How can a helical binder fit a surface where aromatic rings, charges of both signs and loop backbone lie side by side? Covering nonpolar groups is generally favorable, but polar groups that lose their water need new partners. This site on a PLAT domain-containing protein poses that problem to a 94-residue minibinder.

Target sequence: MAIEWSTHVNTDFYGQDGDYKDNTEKVEFKSGREIEYLKNSLPKKKHTVNLWLKDTGTAKVDGKTEFQHFLDWYETTAKSGTVPCNLTDIITGSGTKQYKVKVTGWTGLRHKEVSLELTEA

Starting binder sequence: SMSDEDVKKLVEGMPLDALDELMDRIADFDRENYAKNIRAYGEKSAEGKERIERHKRIIRMMKILIEIQEENKPGEATEEDLKIIEKIMKDISQ

Here is the predicted structure of the unmutated complex.
Amino acid sequence: MAIEWSTHVNTDFYGQDGDYKDNTEKVEFKSGREIEYLKNSLPKKKHTVNLWLKDTGTAKVDGKTEFQHFLDWYETTAKSGTVPCNLTDIITGSGTKQYKVKVTGWTGLRHKEVSLELTEA
Amino acid sequence: SMSDEDVKKLVEGMPLDALDELMDRIADFDRENYAKNIRAYGEKSAEGKERIERHKRIIRMMKILIEIQEENKPGEATEEDLKIIEKIMKDISQ
């Protein structure tokens, strides 16, 4: 069952080099066997993206910063990345896809650059 | 345009609230300039390439600001700090 993104957290994802296109597995053969192998072992598409989240005490909604809202949503609703989330298709910018969202890290103090791995469900 | 060292020198003495305001504006600009627009123009178009380069500069600048933020003192922004912020934002957005 897919969940929705937090209403308190922006979805303006970006990639380091602007390339968050298909990261399909690179192992392939150029024959009919290659096609069969790829079909049986193809990993889900993964996208590495970043997101700016505010964590300043002056920008709270319902007593929490944007970053605090994100962490709460991530831990309780997204079950730390195990539950697929409905998001706009990040490649095309339109339509809906389901992604499992996994936090891979963040940096910063009052402004967090959060690193995420979005895996198509 | 300003070098990374120029920006670093301008902000080294800023109180944290001023630095916070600058970083807010840079992050908001990057979301509007890059995240929302790169899909519309594509990475290989002239507009896309320009926005990618500006984004790379912004990311580099934000990393410098995060490092400085760990060292700067608490305090409120002064009128002079806001003028410096406006100067930096003008340079970024050109």

The structures and binding effects described here may be plausible, but all are computed rather than measured. Every substitution is in the binder, and each design is built on and compared with the best design so far.

Problem. What happens when p.Asp20Glu in helix 2 is combined with p.Lys63Asp in helix 3?

Solution. Predicted binding is weaker, so the starting design stays. Binder Asp20 originally rests against target Arg110 and His111, while binder Lys63 grazes target Glu113. An acid at 63 might repel that glutamate, but the variant cannot be placed reliably, leaving the cause uncertain.

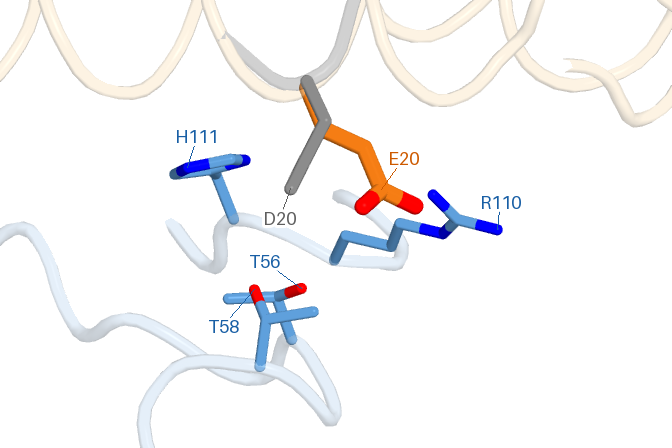
The p.Asp20Glu variant is overlaid on the earlier pose near target Arg110 and His111, with the old side chain gray, the new one orange and target residues blue. Throughout, dashed lines are the polar contacts of just the one model drawn; the description keeps to bonds found in a majority of the models.

Problem. How does p.His55Arg in helix 3 fare?

Solution. It brings a large predicted gain and is carried forward. Histidine lies against target Tyr14, whereas arginine hydrogen-bonds to the backbone of target Asp12 and Phe13. Its reach and hydrogen-bond donors probably suit this loop. The pose also shifts, and binder Arg39 forms a salt bridge with target Asp12, so the benefit may not be entirely local.

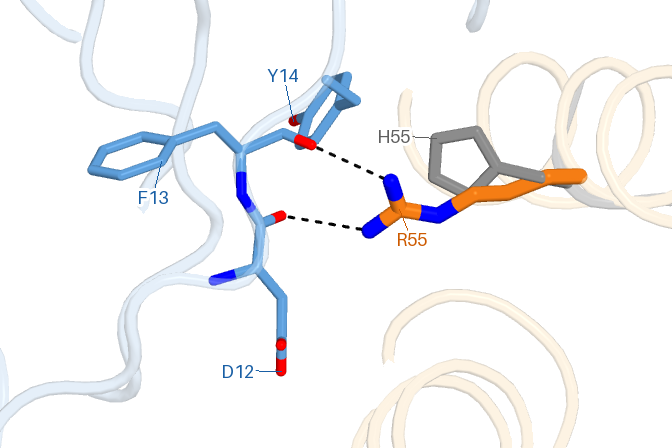
The p.His55Arg site appears beside target Asp12, Phe13 and Tyr14, with the old binder overlaid on the new pose.

Problem. What does removing a charge from helix 3 with p.Lys56Gln do?

Solution. It is predicted to strengthen binding and is kept. Lysine contacts target Gly18 and Asp19. Glutamine stays against that glycine and hydrogen-bonds to the backbone of target Asp17, suggesting that a neutral amide fits this stretch better.

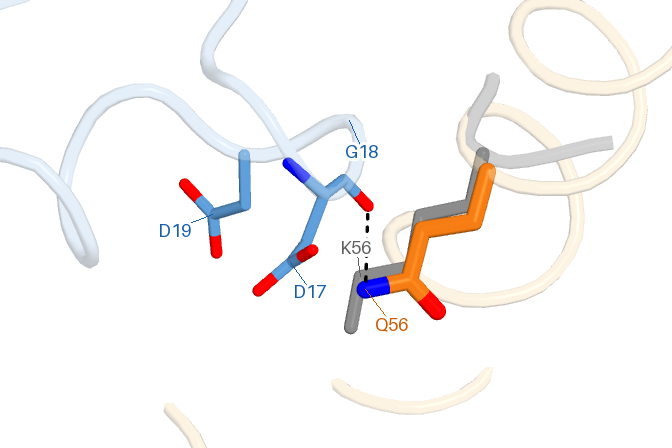
The p.Lys56Gln site is shown with target Asp17, Gly18 and Asp19.

Problem. Do p.Ile58Thr and p.Gln69Leu, both in helix 3, help or hurt?

Solution. The pair gives a large predicted loss and is dropped. Binder Gln69 hydrogen-bonds to the backbone of target Arg110 and His111, which leucine, lacking a polar tip, only brushes. Position 58 has no persistent target contact either way, so the lost amide is the likelier cause, though it is not isolated here.

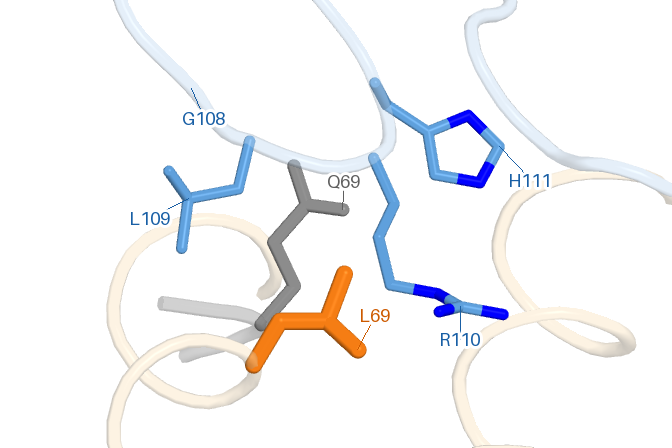
The p.Gln69Leu site is shown with target Leu109, Arg110 and His111.

Problem. What follows from making helix 3 more negative with p.Gln56Glu and p.Lys63Ala?

Solution. Together they are predicted to weaken binding, and neither is kept. Binder Glu56 loses glutamine's hydrogen bond to the target Asp17 backbone, plausibly because a carboxylate cannot donate one. Binder Ala63 gives up lysine's salt bridge with target Glu113. Either loss could matter.

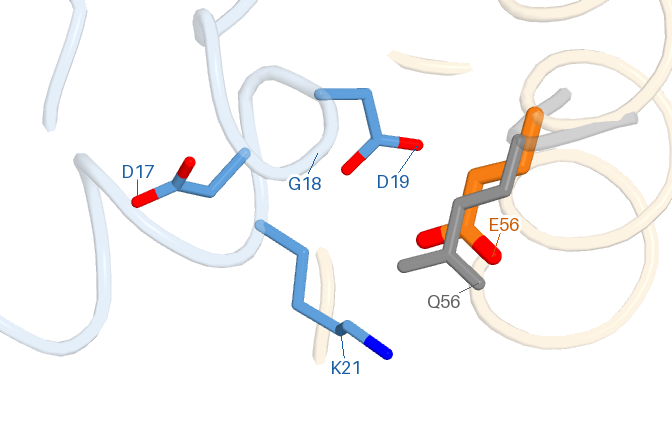
The p.Gln56Glu site appears with target Asp17, Gly18, Asp19 and Lys21.

Problem. How does a design with p.Asp24Trp and p.Gly42Asp in helix 2 compare?

Solution. Its predicted binding is weaker, and it is set aside. Binder Asp24 makes a salt bridge with target Lys54 and a hydrogen bond to target His111. Tryptophan instead leans on both and on target Ala59, perhaps a poor exchange for those polar bonds. Position 42 makes no lasting target contact, but its substitution may contribute.

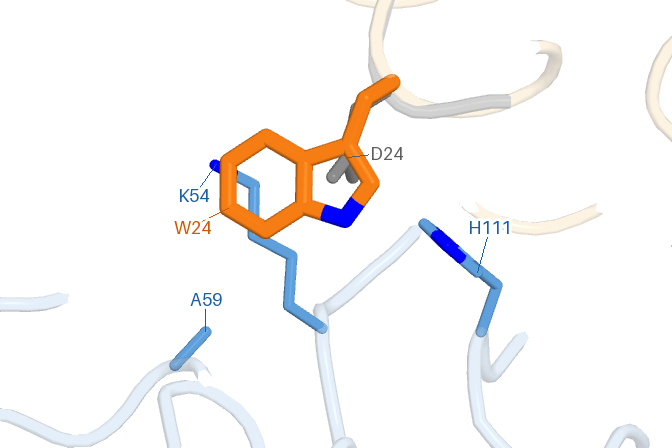
The p.Asp24Trp site is shown with target Lys54, Ala59 and His111.

Problem. What is the effect of p.Gln69Trp alone in helix 3?

Solution. It is predicted to be strongly deleterious, so glutamine stays. The indole touches target Leu109 and Arg110 without reproducing glutamine's backbone hydrogen bonds. Binder Asp17 and Asp24 also lose their salt bridges to target Arg110 and Lys54, respectively, suggesting that the bulky ring unsettles the neighboring interface.

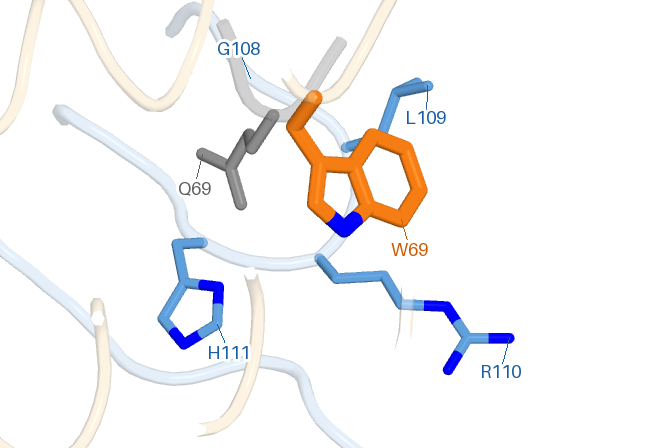
The p.Gln69Trp site appears beside the target loop from Gly108 to His111.

Problem. What comes of pairing p.Ala27Met with p.Arg39Ala in helix 2?

Solution. Predicted binding is stronger, and both are carried forward. Binder Ala27 hardly reaches target Trp52, whereas methionine settles against target Trp52, Leu53, Lys54 and His111. Its flexible, nonpolar chain plausibly fills spare room. Binder position 39 trades a glancing contact with target Thr92 for packing against target Gly93, so the credit cannot be assigned to either alone.

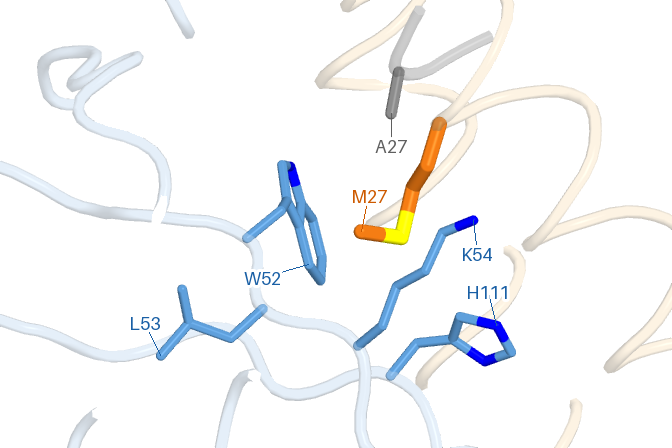
The p.Ala27Met site is shown with target Trp52, Leu53, Lys54 and His111.

Problem. How do p.Lys63Arg and p.Ile66Glu in helix 3 fare together?

Solution. They are predicted to be roughly neutral and are not adopted. Binder Lys63 only skims target Trp52 and Glu113, while arginine forms a salt bridge with that glutamate and hydrogen-bonds to the target Gln16 backbone. Binder Glu66 exchanges isoleucine's contact with target Trp52 for hydrogen bonds to the backbone of target Leu109 and His111. The cost of stripping water from charges may cancel the new bonds.

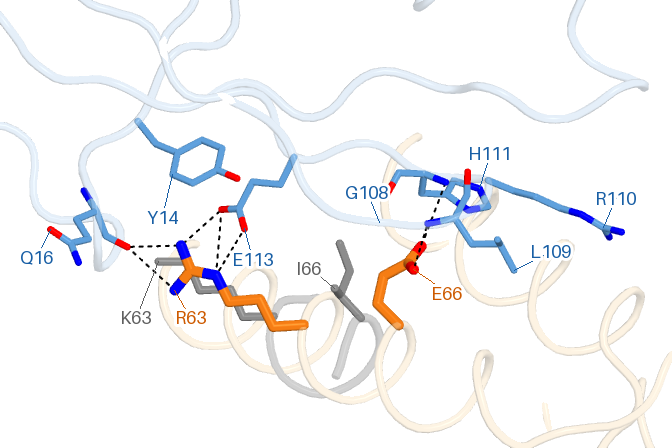
The p.Lys63Arg and p.Ile66Glu sites appear with target Gln16, Gly108, Leu109, His111 and Glu113.

Problem. What happens with p.Met27Phe in helix 2 and p.Ile59Val in helix 3?

Solution. The result is a predicted loss, and both are discarded. Phenylalanine keeps methionine's contacts along target Trp52 to Lys54 but misses target His111. Valine, like isoleucine, touches target Tyr14 and Gly18. The rigid ring may fit less well, or the smaller valine may pack less fully.

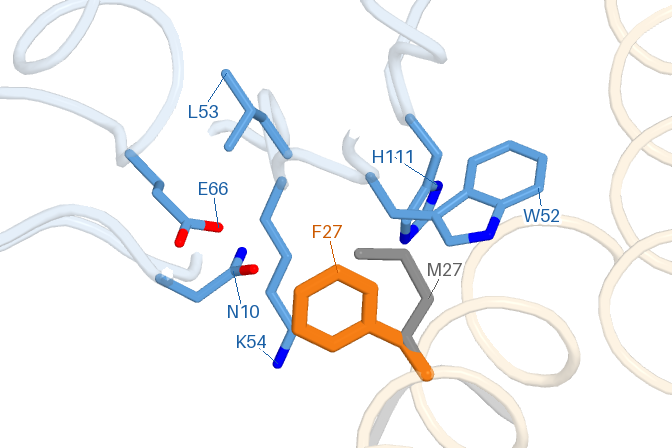
The p.Met27Phe site is shown with target Trp52, Leu53, Lys54 and His111.

Problem. Within helix 3, what do p.Gln56Arg and p.Ile59Val do together?

Solution. They are predicted to weaken binding, leaving the best design so far unchanged. Binder Gln56 now touches only target Gly18; arginine adds a hydrogen bond to the target Asp17 backbone and a salt bridge with target Asp19. Valine keeps target Tyr14 but loses target Gly18. Its presence in the previous design too makes it a suspect, without proving it responsible.

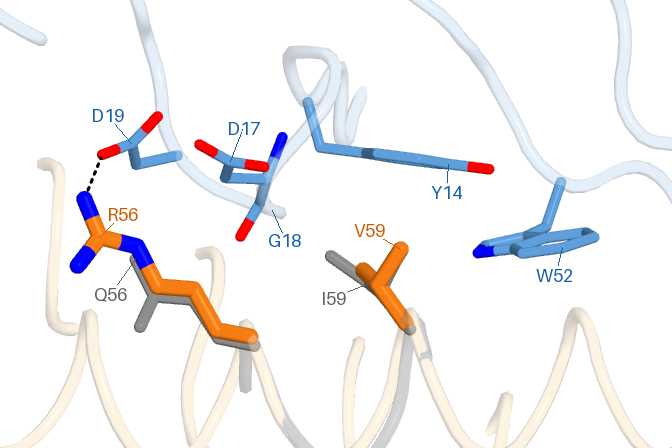
The p.Gln56Arg and p.Ile59Val sites appear with target Tyr14, Asp17, Gly18 and Asp19.

Problem. What results when p.Asp28Gln and p.Arg31Leu remove opposite charges from helix 2?

Solution. The pair is predicted to be beneficial and is retained. Binder Gln28 gives up aspartate's salt bridge with target Lys54. Binder Leu31 rests on target Asp12, replacing arginine's contacts with target Asn10, Glu66 and the Trp52 backbone. Those lost interactions do not explain the gain, which may come from an accompanying shift in pose.

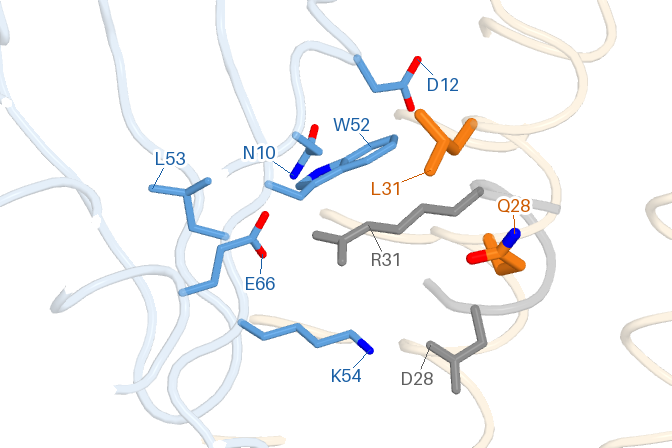
The p.Asp28Gln and p.Arg31Leu sites are shown with target Asn10, Asp12, Trp52, Lys54 and Glu66.

Problem. How does p.Gln69Arg in helix 3 compare with the best design so far?

Solution. Predicted binding is much weaker, and the substitution is dropped. Glutamine hydrogen-bonds to the backbone of target Arg110 and His111 and to that histidine's side chain. Arginine may be too long, or be repelled by target Arg110, but there is no trustworthy pose to check.

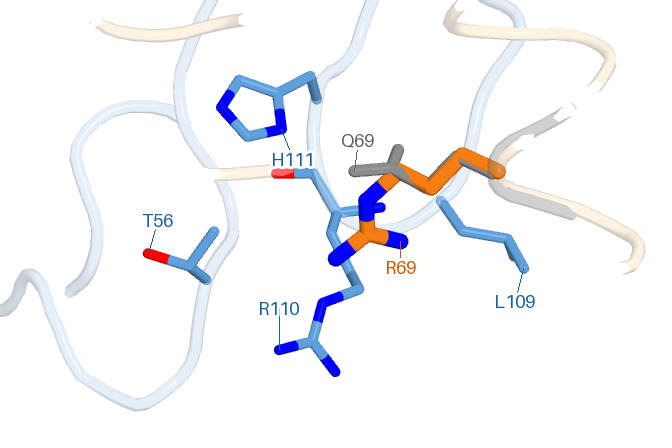
The p.Gln69Arg variant is overlaid on the earlier pose near target Leu109, Arg110 and His111.

Problem. What does p.Arg55Pro in helix 3 do?

Solution. It causes a large predicted loss, so arginine remains. Binder Arg55 forms a salt bridge with target Asp12, hydrogen-bonds to the target Phe13 backbone and lies against target Tyr14. Proline maintains none of this, and the pose shifts. Lacking a backbone NH, it may also distort the helix.

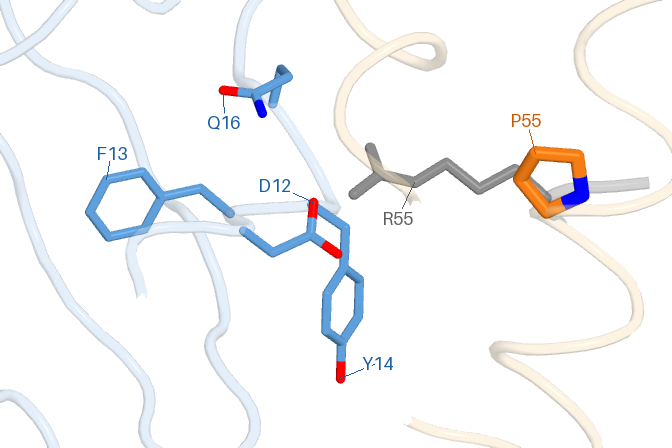
The p.Arg55Pro site appears with target Asp12, Phe13, Tyr14 and Gln16.

Problem. Do p.Asp24Leu in helix 2 and p.Glu70Asp in helix 3 help or hurt?

Solution. They are predicted to weaken binding greatly and are not kept. Binder Asp24 touches target Lys54 and hydrogen-bonds to target His111, while binder Glu70 rests against target Leu109. Leucine cannot make that hydrogen bond, and a shorter acid at 70 may lose its reach. Both explanations are tentative because the variant's placement is uncertain.

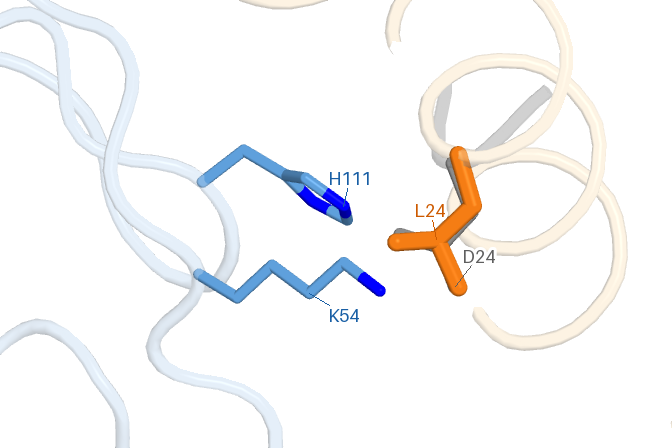
The p.Asp24Leu variant is overlaid on the earlier pose beside target Lys54 and His111.

Problem. What follows from p.Arg60Lys with p.Gln69Met in helix 3?

Solution. Predicted binding is far weaker, and neither is adopted. Methionine resembles glutamine in size and touches target His111, but loses the hydrogen bonds to that loop. Binder position 60 has no steady partner on the target before or after, which points to the missing amide.

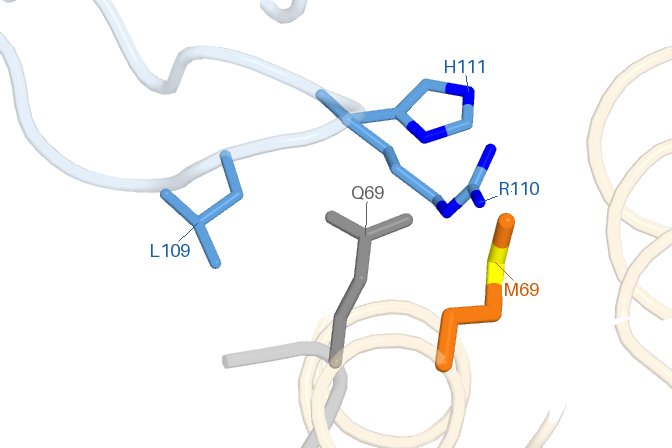
The p.Gln69Met site is shown with target Leu109, Arg110 and His111.

Problem. How does making helix 2 more polar with p.Met23Gln and p.Leu31Lys turn out?

Solution. It is predicted to be deleterious, and the design is set aside. Binder Gln23 preserves methionine's contact with target His111. Binder Lys31, despite its complementary charge, only grazes target Asp12, where leucine packs. Binder Arg55 also loses its salt bridge to that aspartate, a possible cause that cannot be traced to either substitution alone.

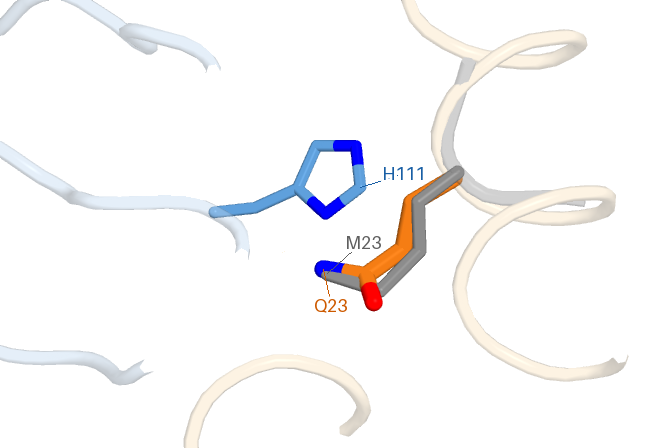
The p.Met23Gln site appears beside target His111.

The overall best design carries p.Ala27Met, p.Asp28Gln, p.Arg31Leu, p.Arg39Ala, p.His55Arg and p.Lys56Gln. Its predicted binding is much stronger than that of the starting design, and its interface is modelled with confidence.

Final binder sequence: SMSDEDVKKLVEGMPLDALDELMDRIMQFDLENYAKNIAAYGEKSAEGKERIERRQRIIRMMKILIEIQEENKPGEATEEDLKIIEKIMKDISQ

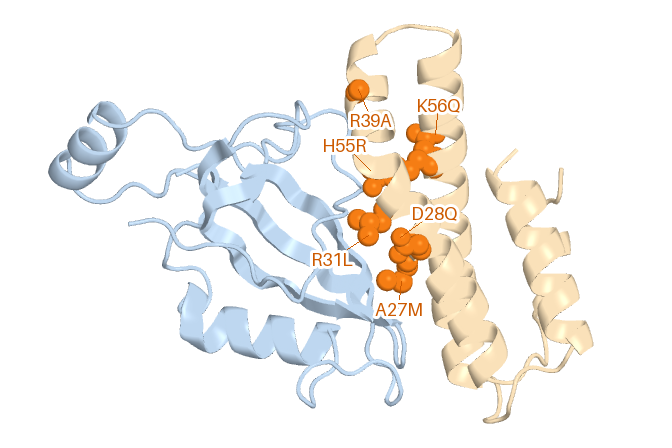
The whole final complex shows the target in pale blue, the binder in pale orange and the side chains that differ from the start as orange spheres.

Against this target, the predictions most clearly favor polar anchors on binder helix 3: arginine at 55 for the target loop from Asp12 to Tyr14, and glutamine at 69 for the backbone of target Arg110 and His111. Glutamine is also preferred to lysine at binder position 56. Paired substitutions suggest, less firmly, that the binder benefits from aspartate at 24 facing target Lys54 and His111, methionine at 27 and isoleucine at 59 around target Trp52, and leucine at 31 against target Asp12. In the final model, binder Asp17 and Asp20 pair with target Arg110, and binder Lys63 with target Glu113.

The predictions disfavor nonpolar, aromatic or positive replacements for binder Gln69, proline at 55 and, more tentatively, hydrophobic residues at 24 or valine at 59. Extra salt bridges do not reliably bring a predicted gain; the favored binder combines nonpolar packing around target Trp52 with side chains that hydrogen-bond to the nearby loops.